A stretch of protein with little regular structure poses a particular problem for recognition: it offers no deep pocket, and its nonpolar side chains alternate with backbone groups that must give up water when a partner arrives. Such a stretch, together with adjoining helical residues, formed the site on this target, a replicative helicase inhibitor G39P N-terminal domain-containing protein from an unclassified Paenibacillus.

The target sequence was: MRMTAAEVNELLKLVAETAPNQPVTKGKVKVWMRVIGDKMSYADAEKYLFRHFESSRFAPMPADILELYRNDFDPDKIKPIELPDDMRGGA

The starting binder, a helical miniprotein of 73 residues, was: MSKLLRKLIRGARRNANGIIREVKENPGLRLSKSSIEKKAEDLREIFKNMPPDEVNIAVDVFIRLLLRALRAQ

Modelled complex:
């Protein structure tokens, strides 16, 4: 579920392809790692990056990607909480 | 209320109602305050990547539904 620094770097290279005044830096990698890198896979982040550019002319902040990730949450697909072991016989 | 919070509450409610249904349908299962607390922690793990203040609200909804069911038990 978690991205590596190398994966975040690759994501930021995609941003730089469409926003050439947005170079990849170690500082950007650090910030993007902190905001989204521990929350989603590279495949998810890439999906949300492309979705961001479908609706925005601007380079994303990492919060834009996080917002898309969080808003894609489907409450009807949550795995049911498993019940029986700690609720049997009131034990 | 934010769109995300509505979704979190919906997910919390659905999960609580699922537990209530399972307890109702299975004579060997019973709610207790301790089991509700344990399941609330499971819900927090499901919501671990969501904003903490909104998770707290959704988990409170979950706990309140299960406490109501415990009193009716």
């Amino acid at each position: 579920m978690r991205m590596t620094a190398a994966e975040v770097n690759e994501l930021l290279k995609l941003v730089a392809e469409t926003a050439p005044n947005q170079p990849v830096t170690k500082g950007k990698v650090k910030v993007w790692m902190r905001v989204i890198g521990d929350k989603m896979s590279y495949a998810d982040a890439e999906k949300y990056l492309f979705r961001h550019f479908e609706s925005s002319r601007f380079a994303p902040m990492p919060a834009d990607i996080l917002e898309l990730y969080r808003n894609d949450f489907d409450p009807d697909k949550i795995k049911p909480i498993e019940l029986p072991d700690d609720m049997r016989g009131g034990a | 209320m934010s769109k995300l919070l509505r979704k979190l509450i919906r997910g919390a409610r659905r999960n609580a109602n699922g537990i209530i249904r399972e307890v109702k349908e299975n004579p060997g299962l019973r709610l207790s305050k301790s089991s509700i607390e344990k399941k609330a922690e499971d819900l927090r793990e499901i919501f671990k990547n969501m904003p903490p203040d909104e998770v707290n609200i959704a988990v409170d909804v979950f706990i309140r539904l299960l406490l109501r069911a415990l009193r009716a038990q």

All structures and outcomes described here were predicted by computation, and none was tested experimentally. Each step made substitutions in the parent, the best binder found up to that point, and was judged against it.

Step 1 put tyrosine in place of Lys7 and tryptophan in place of Gly28. In the binder's first helix, Lys7 had hydrogen-bonded to the backbone of target Asn71 and Phe73 and lain against Phe73 and Pro75; Gly28, in a loop, had made a backbone hydrogen bond with target Gly89. The predicted verdict was a far worse binder. No reliable complex emerged. Losing the lysine's reach or the glycine's flexibility could each have been responsible.

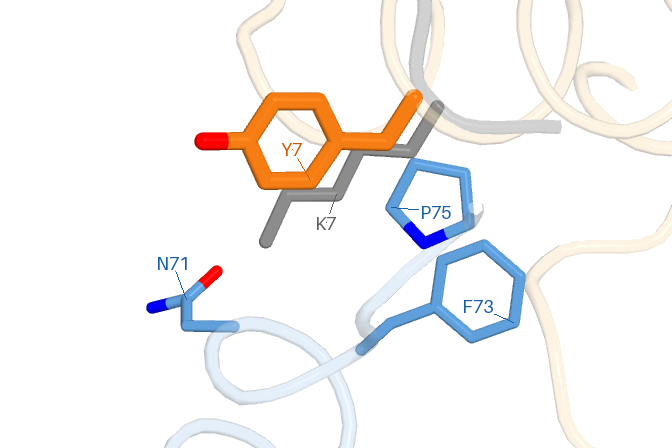
Tyrosine in place of Lys7 near target Asn71, Phe73 and Pro75, with the old side chain gray, the new one orange and target residues blue. Only one of the repeated predictions is pictured each time, with dashes for its possible hydrogen bonds; the text follows the consensus of the predictions, so the two can differ.

Step 2 put glutamine in place of Glu22 in the first helix and serine in place of Asp42 in the second. The acids had rested on target Leu83 and Ile81, respectively. The pair seemed, in the model, favorable to binding, and the variant became the parent. Gln22 hydrogen-bonded to the backbone of Leu83 and Ser42 still met Ile81, although binder Gly28 and Leu29 lost contacts near the target's C-terminus. An amide can donate to a backbone carbonyl where a carboxylate cannot, and shedding negative charge may also have suited this acidic stretch.

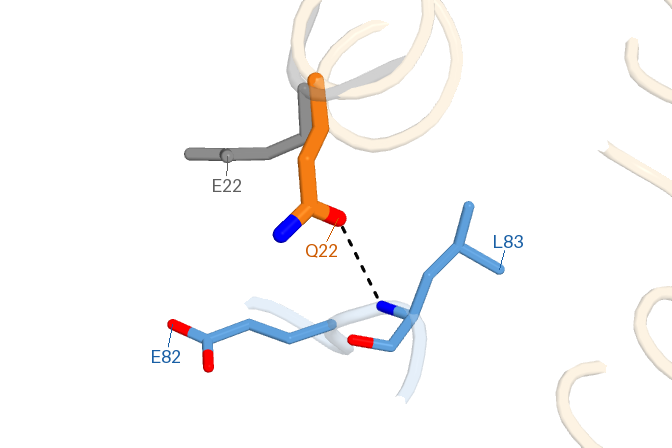
Glutamine in place of Glu22, with target Glu82 and Leu83.

Step 3 introduced valine in place of Ile19, a first-helix residue lying against target Ile81 and Leu83, and lysine in place of Leu29, which only grazed target Leu83 and Pro84. With these substitutions, the binder was predicted to hold the target less tightly. Val19 kept only Leu83, while Lys29 hydrogen-bonded to that residue's backbone and touched target Asp85. The new polar contact perhaps failed to repay a loss of nonpolar surface.

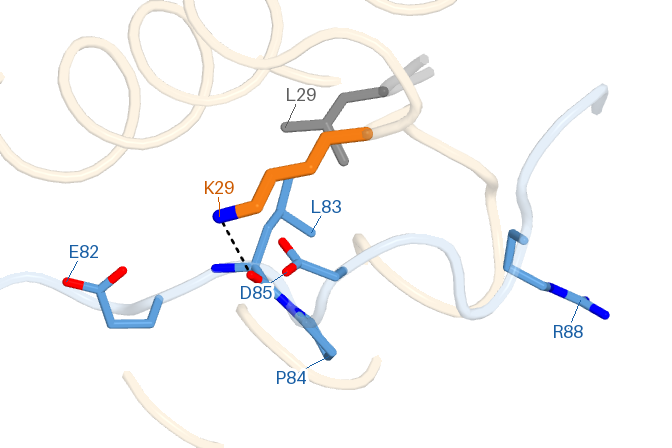
Lysine in place of Leu29, with target Glu82, Leu83, Pro84, Asp85 and Arg88.

Step 4 placed lysine at Leu8, which sat against target Phe73 from the first helix, and valine at the lightly engaged Leu29. The computed call on binding was strongly unfavorable. The variant could not be placed on the target with confidence. A charge beside an aromatic ring previously covered by leucine was a plausible cause, though the valine was not tested separately.

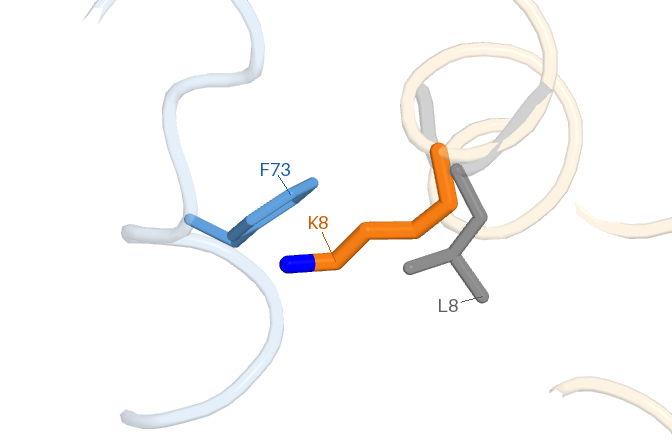
Lysine in place of Leu8 beside target Phe73, with the variant laid onto the parent's pose.

Step 5 altered the loop after the second helix, with aspartate in place of Asn49 and tryptophan in place of Pro51. Asn49 had hydrogen-bonded to the backbone of target Lys39, to target Tyr69 and, through its own backbone, to target Arg70, which Pro51 also touched. Calculations indicated that the pair heavily disfavored complex formation. They yielded no trustworthy arrangement of the chains. Aspartate lacks asparagine's side-chain donor, and replacing proline may have loosened the loop.

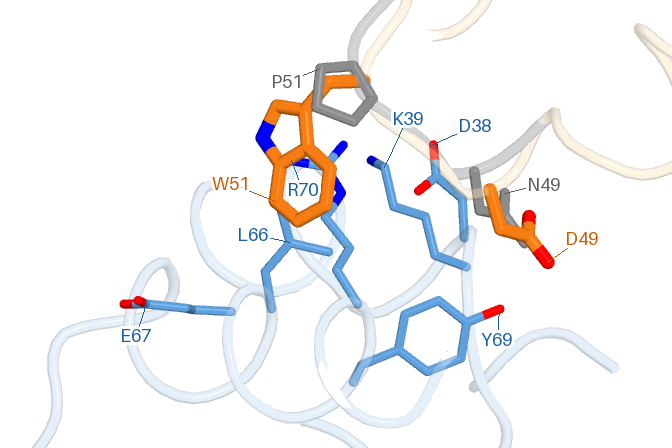
Aspartate in place of Asn49 and tryptophan in place of Pro51, laid onto the parent's pose, with target Asp38, Lys39, Leu66, Glu67, Tyr69 and Arg70.

Step 6 put glutamine in place of Asn15 and serine in place of the binder's Lys39. From the first helix, Asn15 had touched target Ile81 and hydrogen-bonded to its backbone; from the second, Lys39 had lain along target Ile81 and Leu83 and bonded to the backbone of Glu82. Once these were applied, predicted binding went up, and the variant became the parent. Gln15 preserved the asparagine's interactions, Ser39 made only slight contact, and binder Phe62 met Ile81. The contacts did not clearly explain the gain.

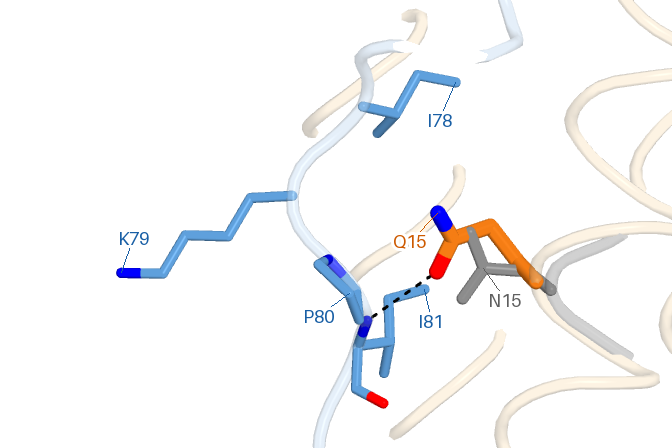
Glutamine in place of Asn15, with target Ile78, Lys79, Pro80 and Ile81.

Step 7 combined valine in place of Ile19, still against target Ile81 and Leu83, with lysine in place of Gln22, which now hydrogen-bonded to the backbone of both. The modelled change was probably neutral, and the parent was kept. Val19 retained both neighbors. Lys22 touched Leu83 without the hydrogen bonds, but binder Gln15 gained one to the backbone of target Lys79, possibly in compensation. The valine's tolerance here cast some suspicion on Lys29 in step 3, although the parents differed.

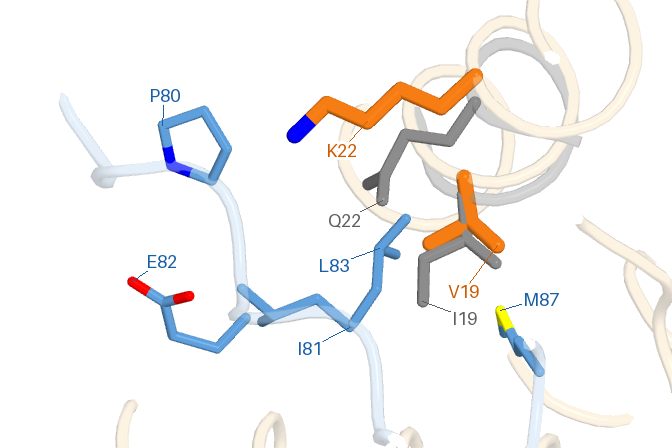
Valine in place of Ile19 and lysine in place of Gln22, with target Pro80, Ile81, Glu82, Leu83 and Met87.

Step 8 put isoleucine in place of Arg14, which formed a salt bridge from the first helix to target Asp76, and leucine in place of Phe47, which met target Phe73 and Ile78 from the second. The substitutions seemed to favor predicted binding, and both passed into a new parent. Ile14 lay against target Pro75 and Asp76, while Leu47 kept only Phe73. Because binder Arg10 also paired with Asp76, covering the proline ring may have been worth more than the lost salt bridge, but the leucine's share was unknown.

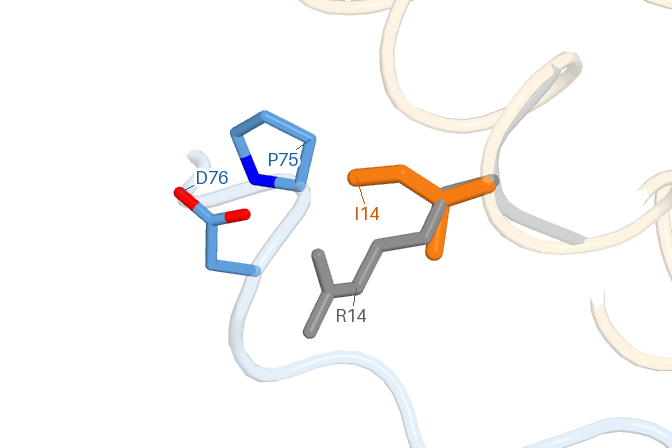
Isoleucine in place of Arg14, with target Pro75 and Asp76.

Step 9 placed methionine at Leu8, the neighbor of target Phe73, and glutamine at Asn49, the hydrogen-bond partner of target Lys39, Tyr69 and Arg70. With these, the binder appeared in the calculations to bind far less tightly. Met8 hardly reached the ring. Gln49 kept its backbone bond to Arg70 but no longer bonded to Lys39 or Tyr69. Both positions seemed to demand a particular shape as well as the appropriate polarity.

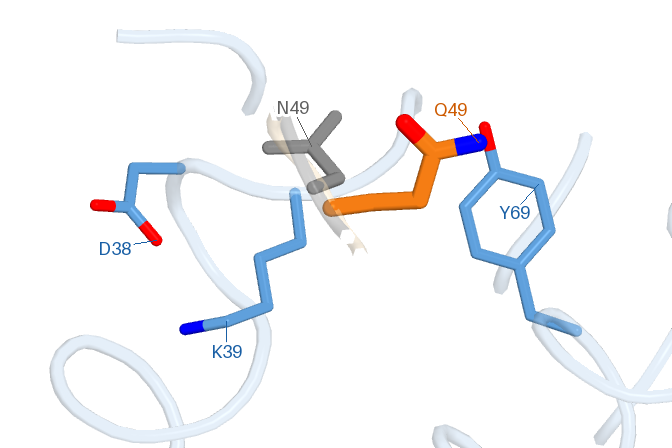
Glutamine in place of Asn49, with target Asp38, Lys39 and Tyr69.

Step 10 restored glutamate in place of Gln22, which bonded to the backbone of target Ile81 and Leu83, and put histidine in place of Asn49, with its bonds to target Lys39, Tyr69 and Arg70. On evaluation, the predicted effect on binding was unfavorable. Glu22 merely touched Leu83, and His49, like glutamine before it, stayed near Lys39 and Tyr69 without bonding to either. Proximity apparently could not replace well-aligned hydrogen bonds.

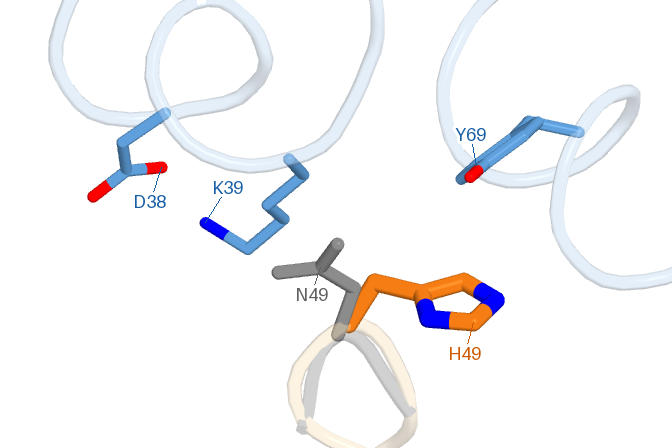
Histidine in place of Asn49, with target Asp38, Lys39 and Tyr69.

Step 11 paired lysine in place of Leu8, against target Phe73, with asparagine in place of Gly28, by now only brushing target Met87. Calculations indicated that this strongly disfavored the complex. Again no dependable binding mode was found. The substitution shared with step 4 made Lys8 the likelier cause, without clearing Asn28.

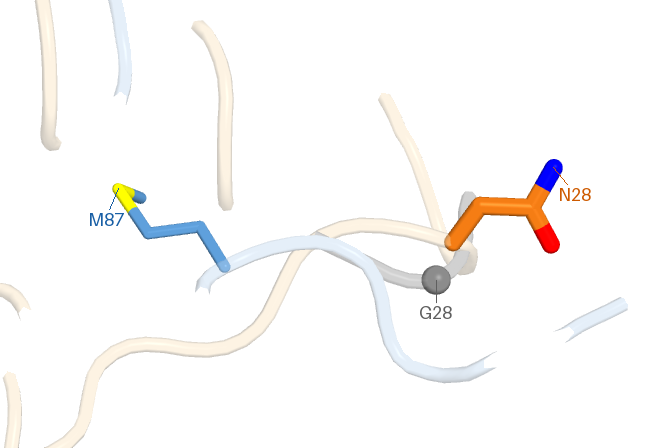
Asparagine in place of Gly28, with target Met87.

Step 12 put phenylalanine in place of Leu4, which touched target Arg70 from the start of the first helix, and lysine in place of Arg30, a loop residue in faint contact with target Leu83. When these were applied, expected binding fell sharply. Yet Phe4 still met Arg70, and Lys30 made a backbone hydrogen bond with target Met87. The contacts left the loss unexplained.

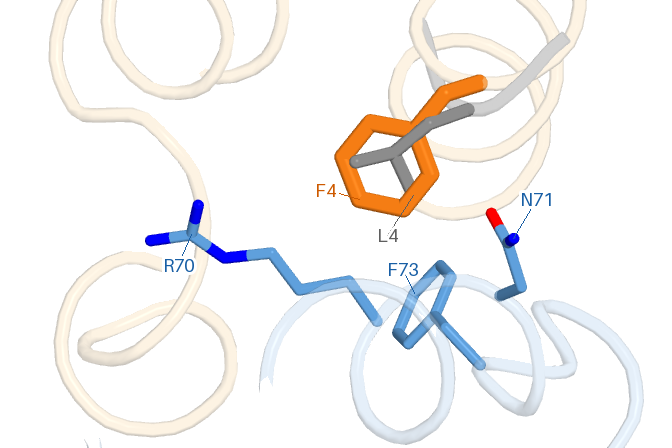
Phenylalanine in place of Leu4, with target Arg70, Asn71 and Phe73.

Step 13 introduced isoleucine in place of Gly11, where the first helix skimmed target Pro75 and Ile78, and phenylalanine in place of Gln15, which bonded to the backbone of target Ile81. The prediction was a much worse binder. Ile11 reached target Phe73, Pro75 and Ile78, and Phe15 spread from Ile78 to Ile81 without the hydrogen bond. The added bulk may have crowded the target strand while depriving its backbone of a partner.

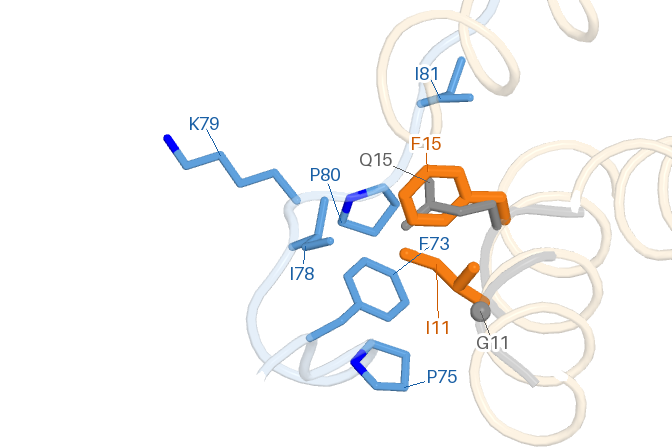
Phenylalanine in place of Gln15 and isoleucine in place of Gly11, with target Phe73, Pro75, Ile78, Lys79, Pro80 and Ile81.

Step 14 placed methionine at Ile19, against target Ile81 and Leu83, and leucine at Ser39, which lightly touched those residues and Pro84. The pair seemed inconsequential for predicted binding and was not retained. Met19 exchanged Ile81 for target Met87, and Leu39 settled against Pro84. This part of the interface appeared to accept several nonpolar shapes.

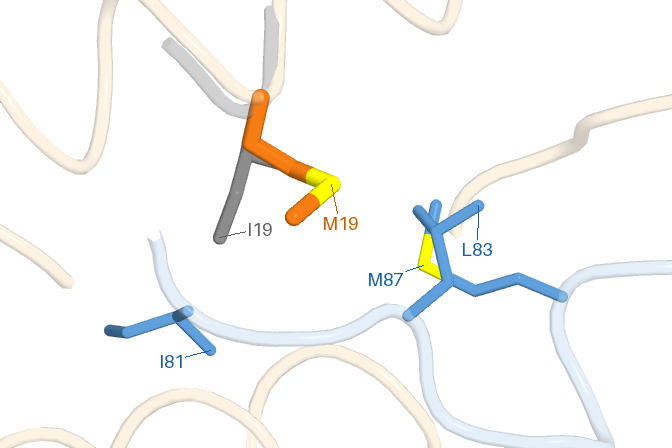
Methionine in place of Ile19, with target Ile81, Leu83 and Met87.

Step 15 put alanine in place of both Leu31, a loop residue scarcely touching target Leu83, and Ile46, which met target Ile78 and Ile81 from the second helix. With these, the modelled binder appeared to bind about as tightly, and the parent stood. Ala31 remained marginal and Ala46 only grazed Ile78. New contacts, from binder Leu4, Gln15 and Ile19 to target Phe73, Ile78 and Glu82 respectively, may have made up the difference.

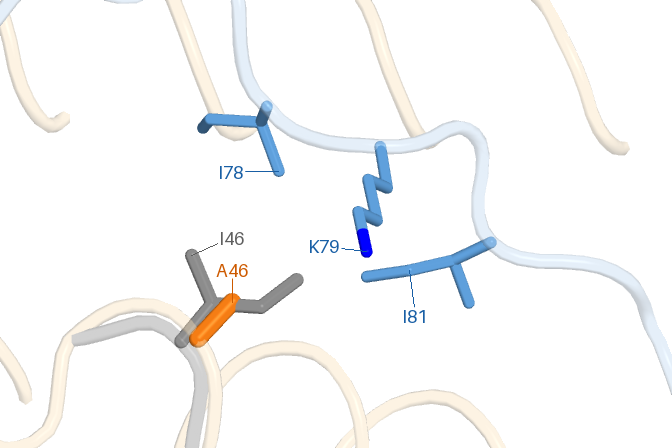
Alanine in place of Ile46, with target Ile78, Lys79 and Ile81.

Step 16 combined phenylalanine in place of Gln15, the backbone partner of target Ile81, with asparagine in place of Ser35, a second-helix residue at the fringe of target Leu83 and Pro84. The computed call was unfavorable. Asn35 gained hydrogen bonds to target Pro84 and Asp86, but Phe15, lying on Ile78 and Ile81, again lacked the amide's bond. The milder loss than in step 13 could have reflected either the retained Gly11 or help from Asn35.

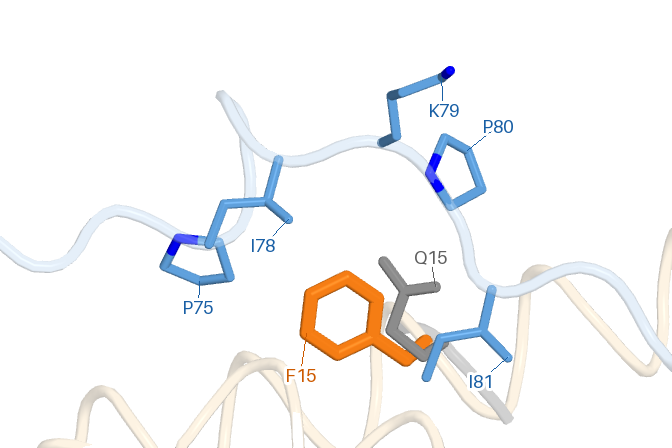
Phenylalanine in place of Gln15, with target Pro75, Ile78, Lys79, Pro80 and Ile81.

The best design was therefore that of step 8, carrying Ile14, Gln15, Gln22, Ser39, Ser42 and Leu47. It was predicted to bind far better than the starting design, through a confidently modelled interface.

Its sequence was: MSKLLRKLIRGARIQANGIIRQVKENPGLRLSKSSIEKSAESLREILKNMPPDEVNIAVDVFIRLLLRALRAQ

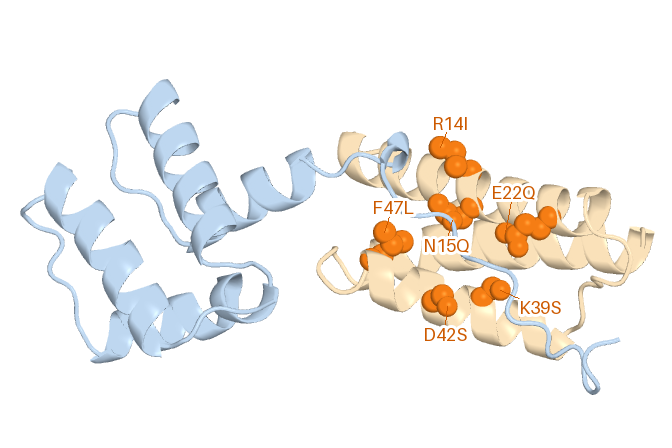
The final complex, with the target pale blue, the binder pale orange and side chains that differ from the start as orange spheres.

Because substitutions came in pairs, the preferences at single positions remained inferences. At the helical end of the site, the predictions favored binder Asn49, whose short amide fitted target Lys39 and Tyr69, and Leu8 against target Phe73; every variant replacing either fared worse. The best design also held Lys7 against the target backbone, Arg10 against target Asp76 and nonpolar Ile14 over target Pro75. Along the extended strand, the predictions favored glutamines at binder positions 15 and 22 to meet the backbone of target Ile81 and Leu83, a nonpolar residue of adaptable size at 19, and small, uncharged serine at 42, while positions 31, 39 and 46 appeared permissive. They argued against charge at 8, an acid at 22, bulk at 11 and 15, and any reshaping of the amide at 49, and they counselled caution at Leu4, Gly28, Arg30 and Pro51. Overall, they favored a binder that covered the target's exposed nonpolar side chains while giving the backbone between them precisely placed hydrogen-bond partners.